A minibinder for a phage tail terminator family protein

The binder covers a mostly β-stranded surface of a phage tail terminator family protein from Eubacteriales, where exposed aromatic and aliphatic side chains lie among charged and polar ones. It has 65 residues in three helices and initially meets the target mainly through the first two. Every structure and outcome here is a computed prediction; none has been measured.

Target sequence: MYSQIMDSVIGKLNVIFPDKKIVSGQIEEGEKESCLEAGISQVSEKCVNGNRYCCSIGLFVNYHPMDTEESCQDQYHVLELLMEHLEFVSMENGMSMGCVSRNGKFENGKLIFQAEYQMFFLKNKGEDVSMEDIRLK

Starting binder sequence: MTRKEERRKFYYKALKDQAETSDEDEELEEFYQMLLDTLPMDEEGKRELKEIYEYFLKELRKRNQ

The two are predicted to dock like this:
């Protein structure tokens, strides 16, 4: 589940930023190219009612601009695209998550973007038999 | 996929699953209200969520006839 979320986030970032390097692991020390680093920062799950659950997922996307020179315009532009295009994330299995909060801040020459998502899903309970289909209540 | 299509997919899936597991109108209404209270939405988003909610409320009422 969580690897599928990261695959979808990375896929979406590649569409948004086709010319940027996307990293989902360790960044090599002394990296000279600008990059976007992405990862899951926290996960929690709670029962909403019965067998329905809400997963809360914290995501970070950090923009490491070119080491030589950059403008605030570049970082502002990246932030605008992250704010616009990461509001929802859809996965190939038909699940999707929606953002409940997003923020960006600028520290040490880097853009730090953070988002919290909710994803709703059902955990199976005893099967209720029907003639043509199965319905969960 | 566009932002609007993604938003619709998220709202639709959430409300569909709630409607299919709800026995009473109030259960679906409470979930709809929770989405309104929790998710950041503009007026277009609120309108779209309401449309999907009303569709599944109608389907729930048909099922309970």

All substitutions are in the binder. Each variant is made from, and compared with, the template, meaning the best design up to that point.

1. With Lys9Ala/Phe10Val, predicted binding deteriorates sharply relative to the starting template. In helix 1, Lys9 rests against target Ser90 and Gly94, while Phe10 sits among target Phe88, Ser96, Met97, Gly98 and Phe120. The variant cannot be placed reliably on the target. Valine is probably too short to fill the ring's space, though the two substitutions cannot be judged separately.

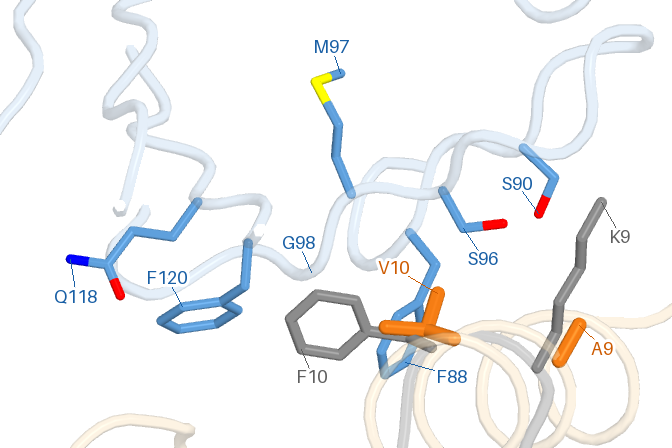
Lys9Ala/Phe10Val, with old side chains in gray, new ones in orange, and target residues including Phe88, Ser90 and Phe120 in blue. Dashes in these pictures mark polar contacts in a single prediction; some don't hold up in repeat predictions, and the text doesn't count them.

2. The Phe31Tyr variant looks like a worse binder than the template in the prediction. Phe31, in helix 2, lies against target Arg52 and Phe120, and with tyrosine no dependable complex emerges. The only addition is a hydroxyl, so this spot may lack the room or a hydrogen-bonding partner for it.

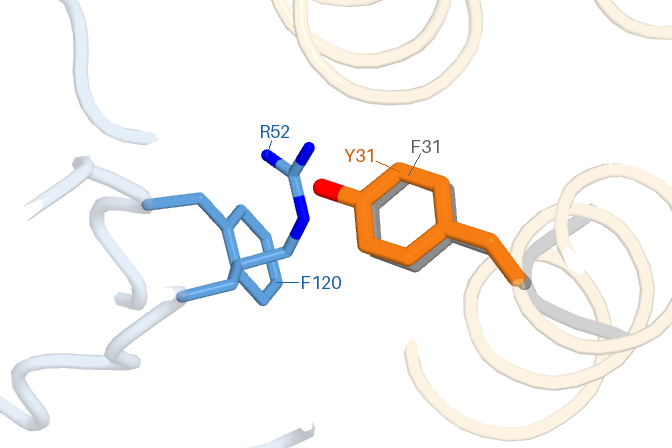
Phe31Tyr beside target Arg52 and Phe120.

3. For the Phe10Gln variant, the computed strength of binding shrinks greatly. The ring that reached from target Phe88 to Phe120 gives way to a flexible, polar amide, and the binder's placement becomes uncertain. Position 10 thus matters in its own right, presumably because a broad ring covers this patch as glutamine cannot.

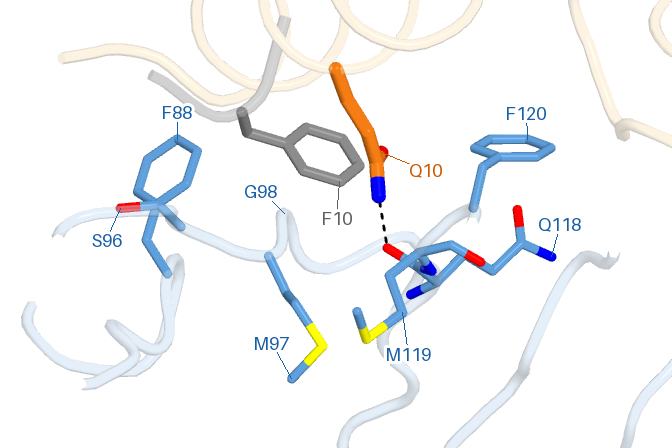
Phe10Gln among target Phe88, Met97, Gly98 and Phe120.

4. The expected effect of Leu35Ser is that binding gets weaker. Leu35, a turn beyond Phe31 in helix 2, also leans on target Phe120, whereas the serine variant has no well-defined docking position. A small polar side chain probably leaves a gap in the nonpolar cluster around that target ring.

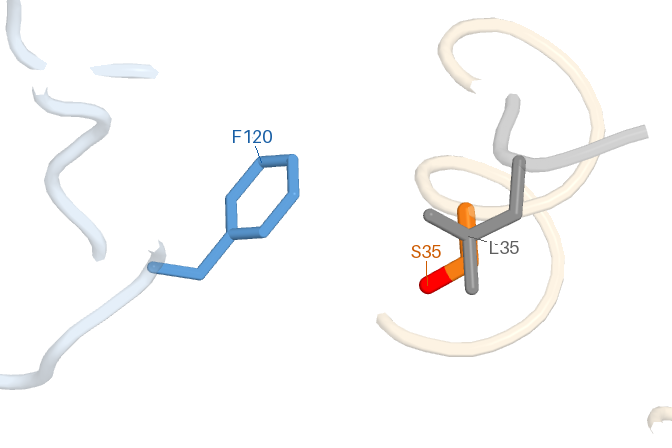
Leu35Ser next to target Phe120.

5. With Asp17Leu, predicted binding improves on the template. Asp17, in helix 1, contacts only Leu122 of the target, but leucine extends across target Phe120, Phe121 and Leu122, and binder Thr21 now meets target Arg52. A carboxylate is costly to strip of water, so a hydrocarbon plausibly suits this nonpolar stretch better. The variant becomes the template.

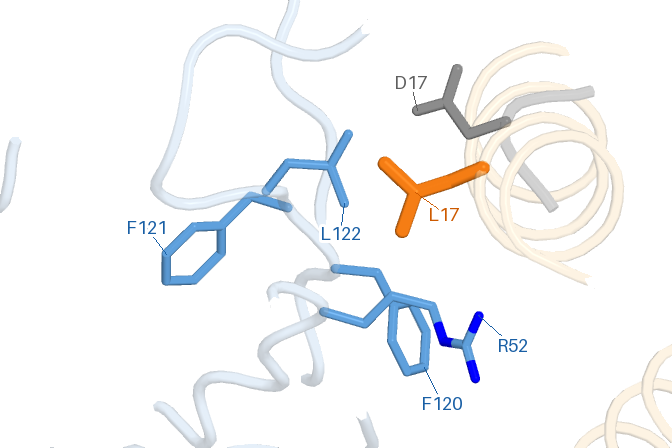
Asp17Leu with target Arg52, Phe120, Phe121 and Leu122.

6. The Leu39His variant, as modelled, looks like a better binder than the template. Leu39, in the loop after helix 2, only grazes target Cys99, Val100 and Gln118. Histidine settles against Val100 and hydrogen-bonds to Gln118 and the Cys99 backbone. The gain may come from a ring that can both pack and engage the polar groups along these strands. His39 is carried forward.

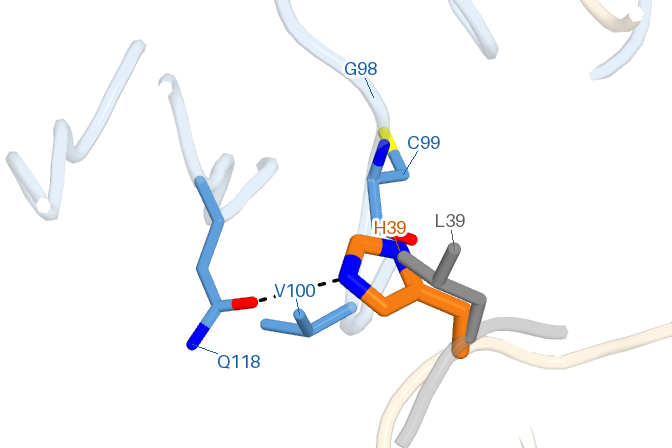
Leu39His near target Cys99, Val100 and Gln118.

7. For the Glu6Leu variant, the predicted strength of binding falls steeply. Glu6, early in helix 1, forms a salt bridge with target Lys12 and lies along target Phe88; the variant yields no trustworthy arrangement of the two chains. Leucine could in principle still cover an aromatic ring but cannot pair with lysine, which points to the lost charge as the cause.

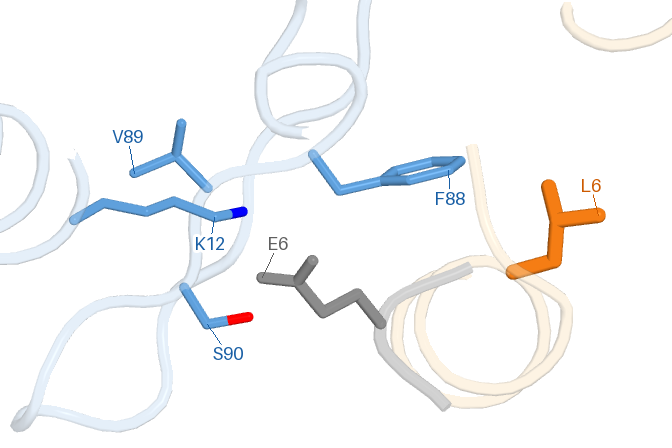
Glu6Leu, overlaid on the template's pose, with target Lys12, Phe88 and Ser90.

8. The expected effect of Lys9Arg/Phe10Leu is much weaker binding. In this template Lys9 merely brushes target Ser90, Met91 and Gly94, while Phe10 still occupies the patch between target Phe88 and Phe120. How the variant would dock is unresolved. Given the glutamine result, removal of the ring is the likelier culprit, although the arginine may contribute.

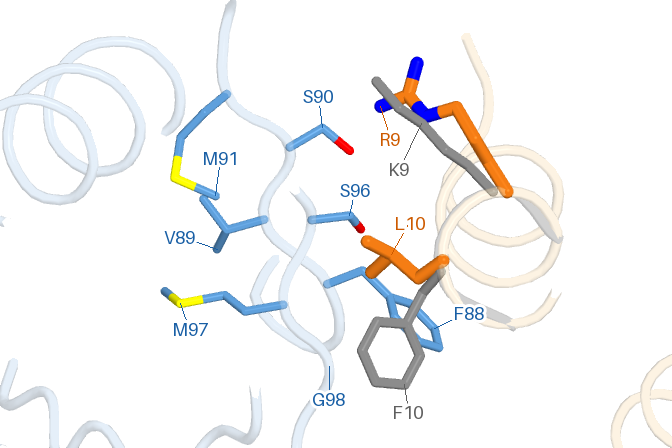
Lys9Arg/Phe10Leu, superimposed on the template's pose, with target Phe88, Ser90, Met91 and Met97.

9. With Pro40Met, computed binding deteriorates relative to the template. Pro40, in the loop after helix 2, rests on target Val100. Methionine keeps that contact, reaches target Arg102 and makes a main-chain hydrogen bond to the backbone of target Cys99, while binder Tyr11 picks up target Phe88. These added contacts do not explain the loss; perhaps proline's rigidity helps hold the loop in shape.

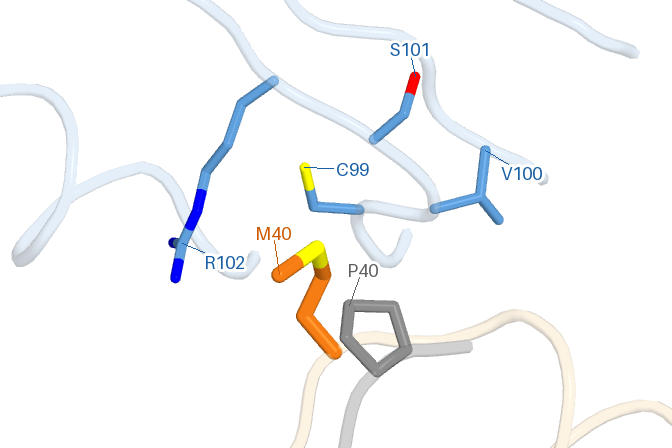
Pro40Met alongside target Cys99, Val100 and Arg102.

10. The Leu17Met/Thr38Ser variant is predicted to be a worse binder than the template. Methionine covers target Phe120, Phe121 and Leu122 as leucine does, and position 38, in helix 2, stays at the fringe of target Val100 and Gln118. Binder Tyr11 again gains contact with target Phe88. Nothing here accounts for the decline or shows which substitution causes it.

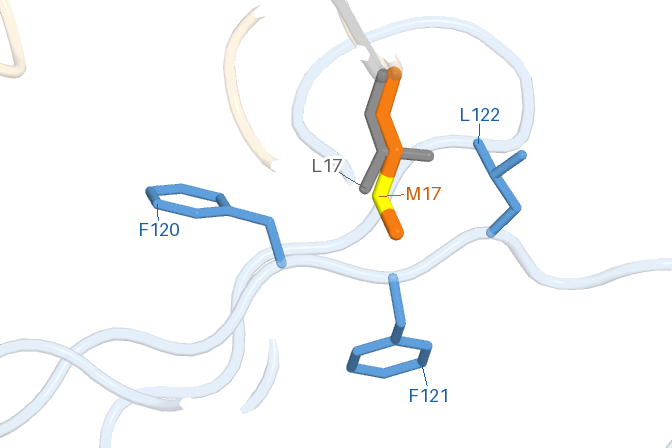
Leu17Met against target Phe120, Phe121 and Leu122.

11. For the Phe10His/Phe31Glu variant, the modelled strength of binding shrinks drastically. Both phenylalanines touch target Phe120, one from helix 1 and one from helix 2, and without them the binder has no clear seat. A smaller polar ring and a carboxylate probably suit this nonpolar center poorly, but their shares of the loss are unknown.

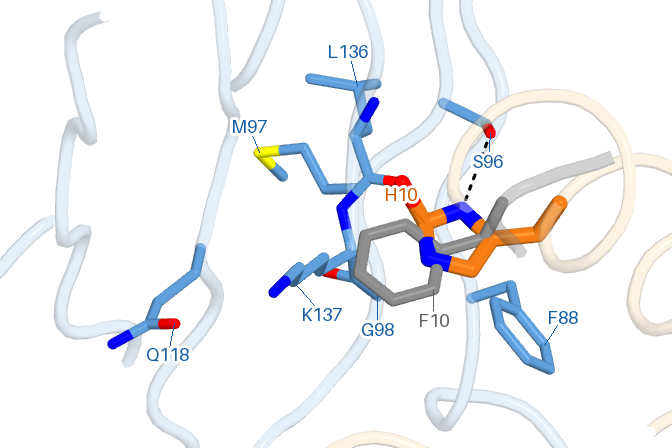
Phe10His with target Phe88, Ser96, Met97, Gly98 and Gln118.

12. The expected effect of Lys9Ile is that binding gets stronger. Lysine skims target Ser90, Met91 and Gly94, and isoleucine makes similarly light contact with target Ser90 and Ser96, so the contacts offer little explanation. Removing a flexible, charged side chain from the rim of the interface may help. Ile9 joins the template.

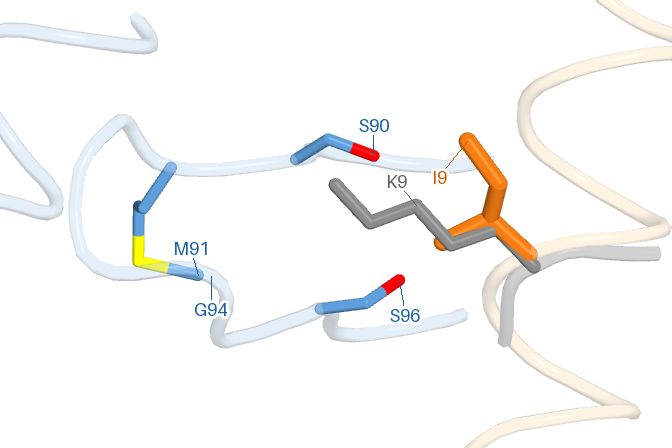
Lys9Ile near target Ser90, Met91, Gly94 and Ser96.

13. With Gln18Ala/Gly45Ala, predicted binding improves relative to the template. In helix 1, Gln18's hydrogen bond to target Arg52 is reduced to a glancing contact, and position 45, in helix 3, has no persistent target partner before or after. The interface does not explain the gain. Alanine favors helices, especially compared with glycine, so a steadier fold is possible, but neither substitution can be credited alone. Both are kept.

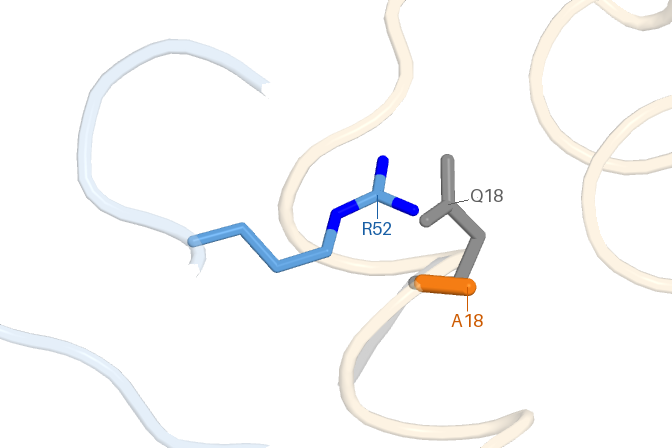
Gln18Ala beside target Arg52.

14. The Phe10Tyr/Met34Ser variant looks like a better binder than the template in the prediction. Tyrosine retains the ring's contacts with target Phe88, Ser96, Met97, Gly98 and Phe120 and adds a hydrogen bond to the backbone of target Gln118. Ser34, in helix 2, gives up methionine's contact with target Phe120. Elsewhere, binder Leu17 loses a contact with target Arg52, and binder His39 loses its hydrogen bonds to target Cys99 and Gln118. Tyrosine's new bond may outweigh these losses, though its effect is not isolated. Both substitutions pass into the template.

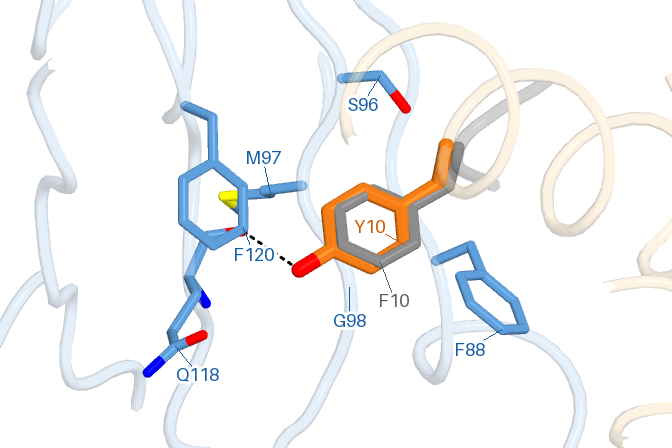
Phe10Tyr among target Phe88, Met97, Gln118 and Phe120.

15. For the Leu17Arg variant, the computed strength of binding drops sharply. Leucine spans target Phe120, Phe121 and Leu122, whereas arginine keeps only Leu122, as the original aspartate did. With both charges faring worse than leucine, this stretch appears to prefer a nonpolar partner.

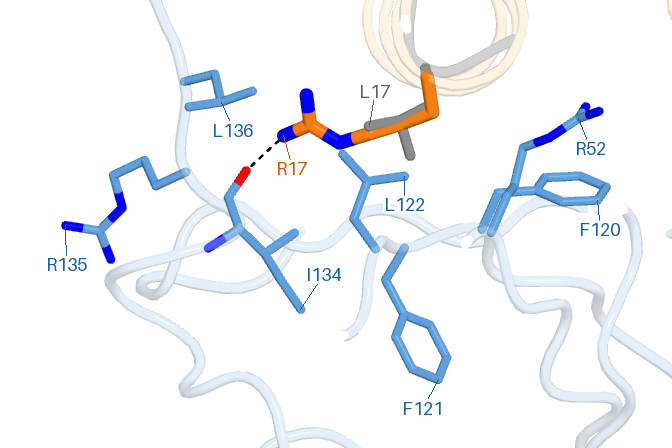
Leu17Arg with target Arg52, Phe120, Phe121 and Leu122.

16. The expected effect of Tyr10Arg is that binding gets far weaker. The ring between target Phe88 and Phe120 is removed, along with the hydroxyl that can bond to the backbone of target Gln118, and no credible complex is obtained. Arginine is a good hydrogen-bond donor, but its charge is probably too costly to bury here.

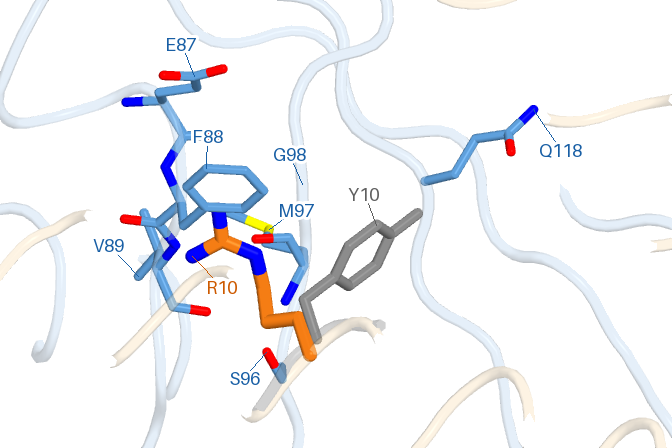
Tyr10Arg, overlaid on the template's pose, with target Phe88, Met97, Gly98 and Gln118.

17. With Glu6His/Leu17Trp, predicted binding deteriorates severely relative to the template. His6 stays on target Phe88 and hydrogen-bonds to target Ser90, but the salt bridge to target Lys12 is gone. Trp17 keeps leucine's partners, spreads onto target Val48, Arg52 and Tyr53, and bonds to the backbone of target Phe121. Meanwhile binder Tyr10 loses its hydrogen bond to target Gln118, and binder Thr21 its backbone hydrogen bond to target Asn49. The missing salt bridge would fit the Glu6Leu result, and the bulky indole may also shift helix 1; either or both could be responsible.

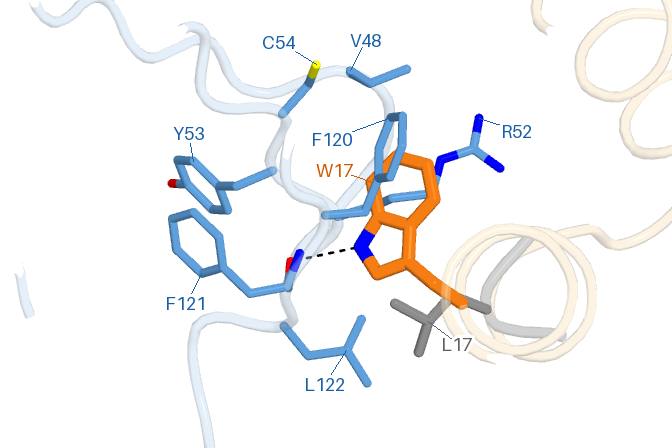
Leu17Trp with target Val48, Arg52, Tyr53, Phe120, Phe121 and Leu122.

The best design overall is variant 14, which carries Lys9Ile/Phe10Tyr/Asp17Leu/Gln18Ala/Met34Ser/Leu39His/Gly45Ala. It is predicted to bind far better than the starting design, and its interface is modelled with confidence.

Final binder sequence: MTRKEERRIYYYKALKLAAETSDEDEELEEFYQSLLDTHPMDEEAKRELKEIYEYFLKELRKRNQ

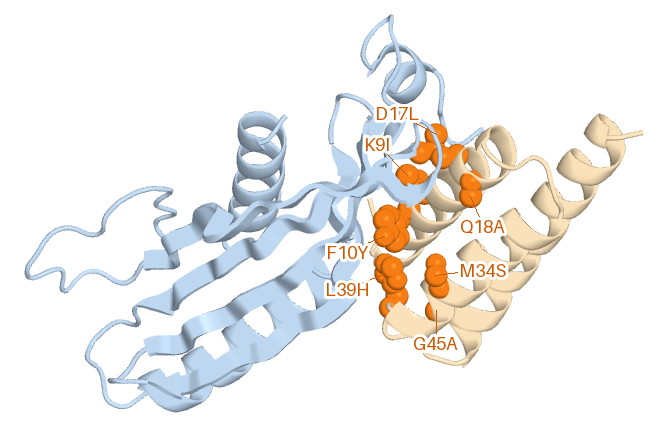
The whole final complex, with the target in pale blue, the binder in pale orange and side chains that differ from the start as orange spheres.

For this target, the predictions favor a nonpolar core built over its Phe88 and Phe120. Binder position 10 does best with phenylalanine or tyrosine, the latter also reaching the backbone of target Gln118. Leucine at 17 covers target Phe120 through Leu122, while binder Ala14, Phe31 and Leu35 complete the cluster around Phe120. At one end of helix 1, Glu6 and Arg3 pair with target Lys12 and Glu87, respectively; at the other, Thr21 hydrogen-bonds to target Asn49 and Arg52, though of these three only Glu6 is tested by substitution. The predictions also favor histidine at 39 and proline at 40 over target Val100, and isoleucine rather than lysine at 9.

They disfavor glutamine or arginine at 10, either charge at 17, tyrosine at 31, serine at 35, methionine at 40 and loss of the acid at 6. Nor do they reliably reward extra contacts, so a larger side chain is a doubtful trade if it costs the salt bridge, the loop's proline or the fit of the core.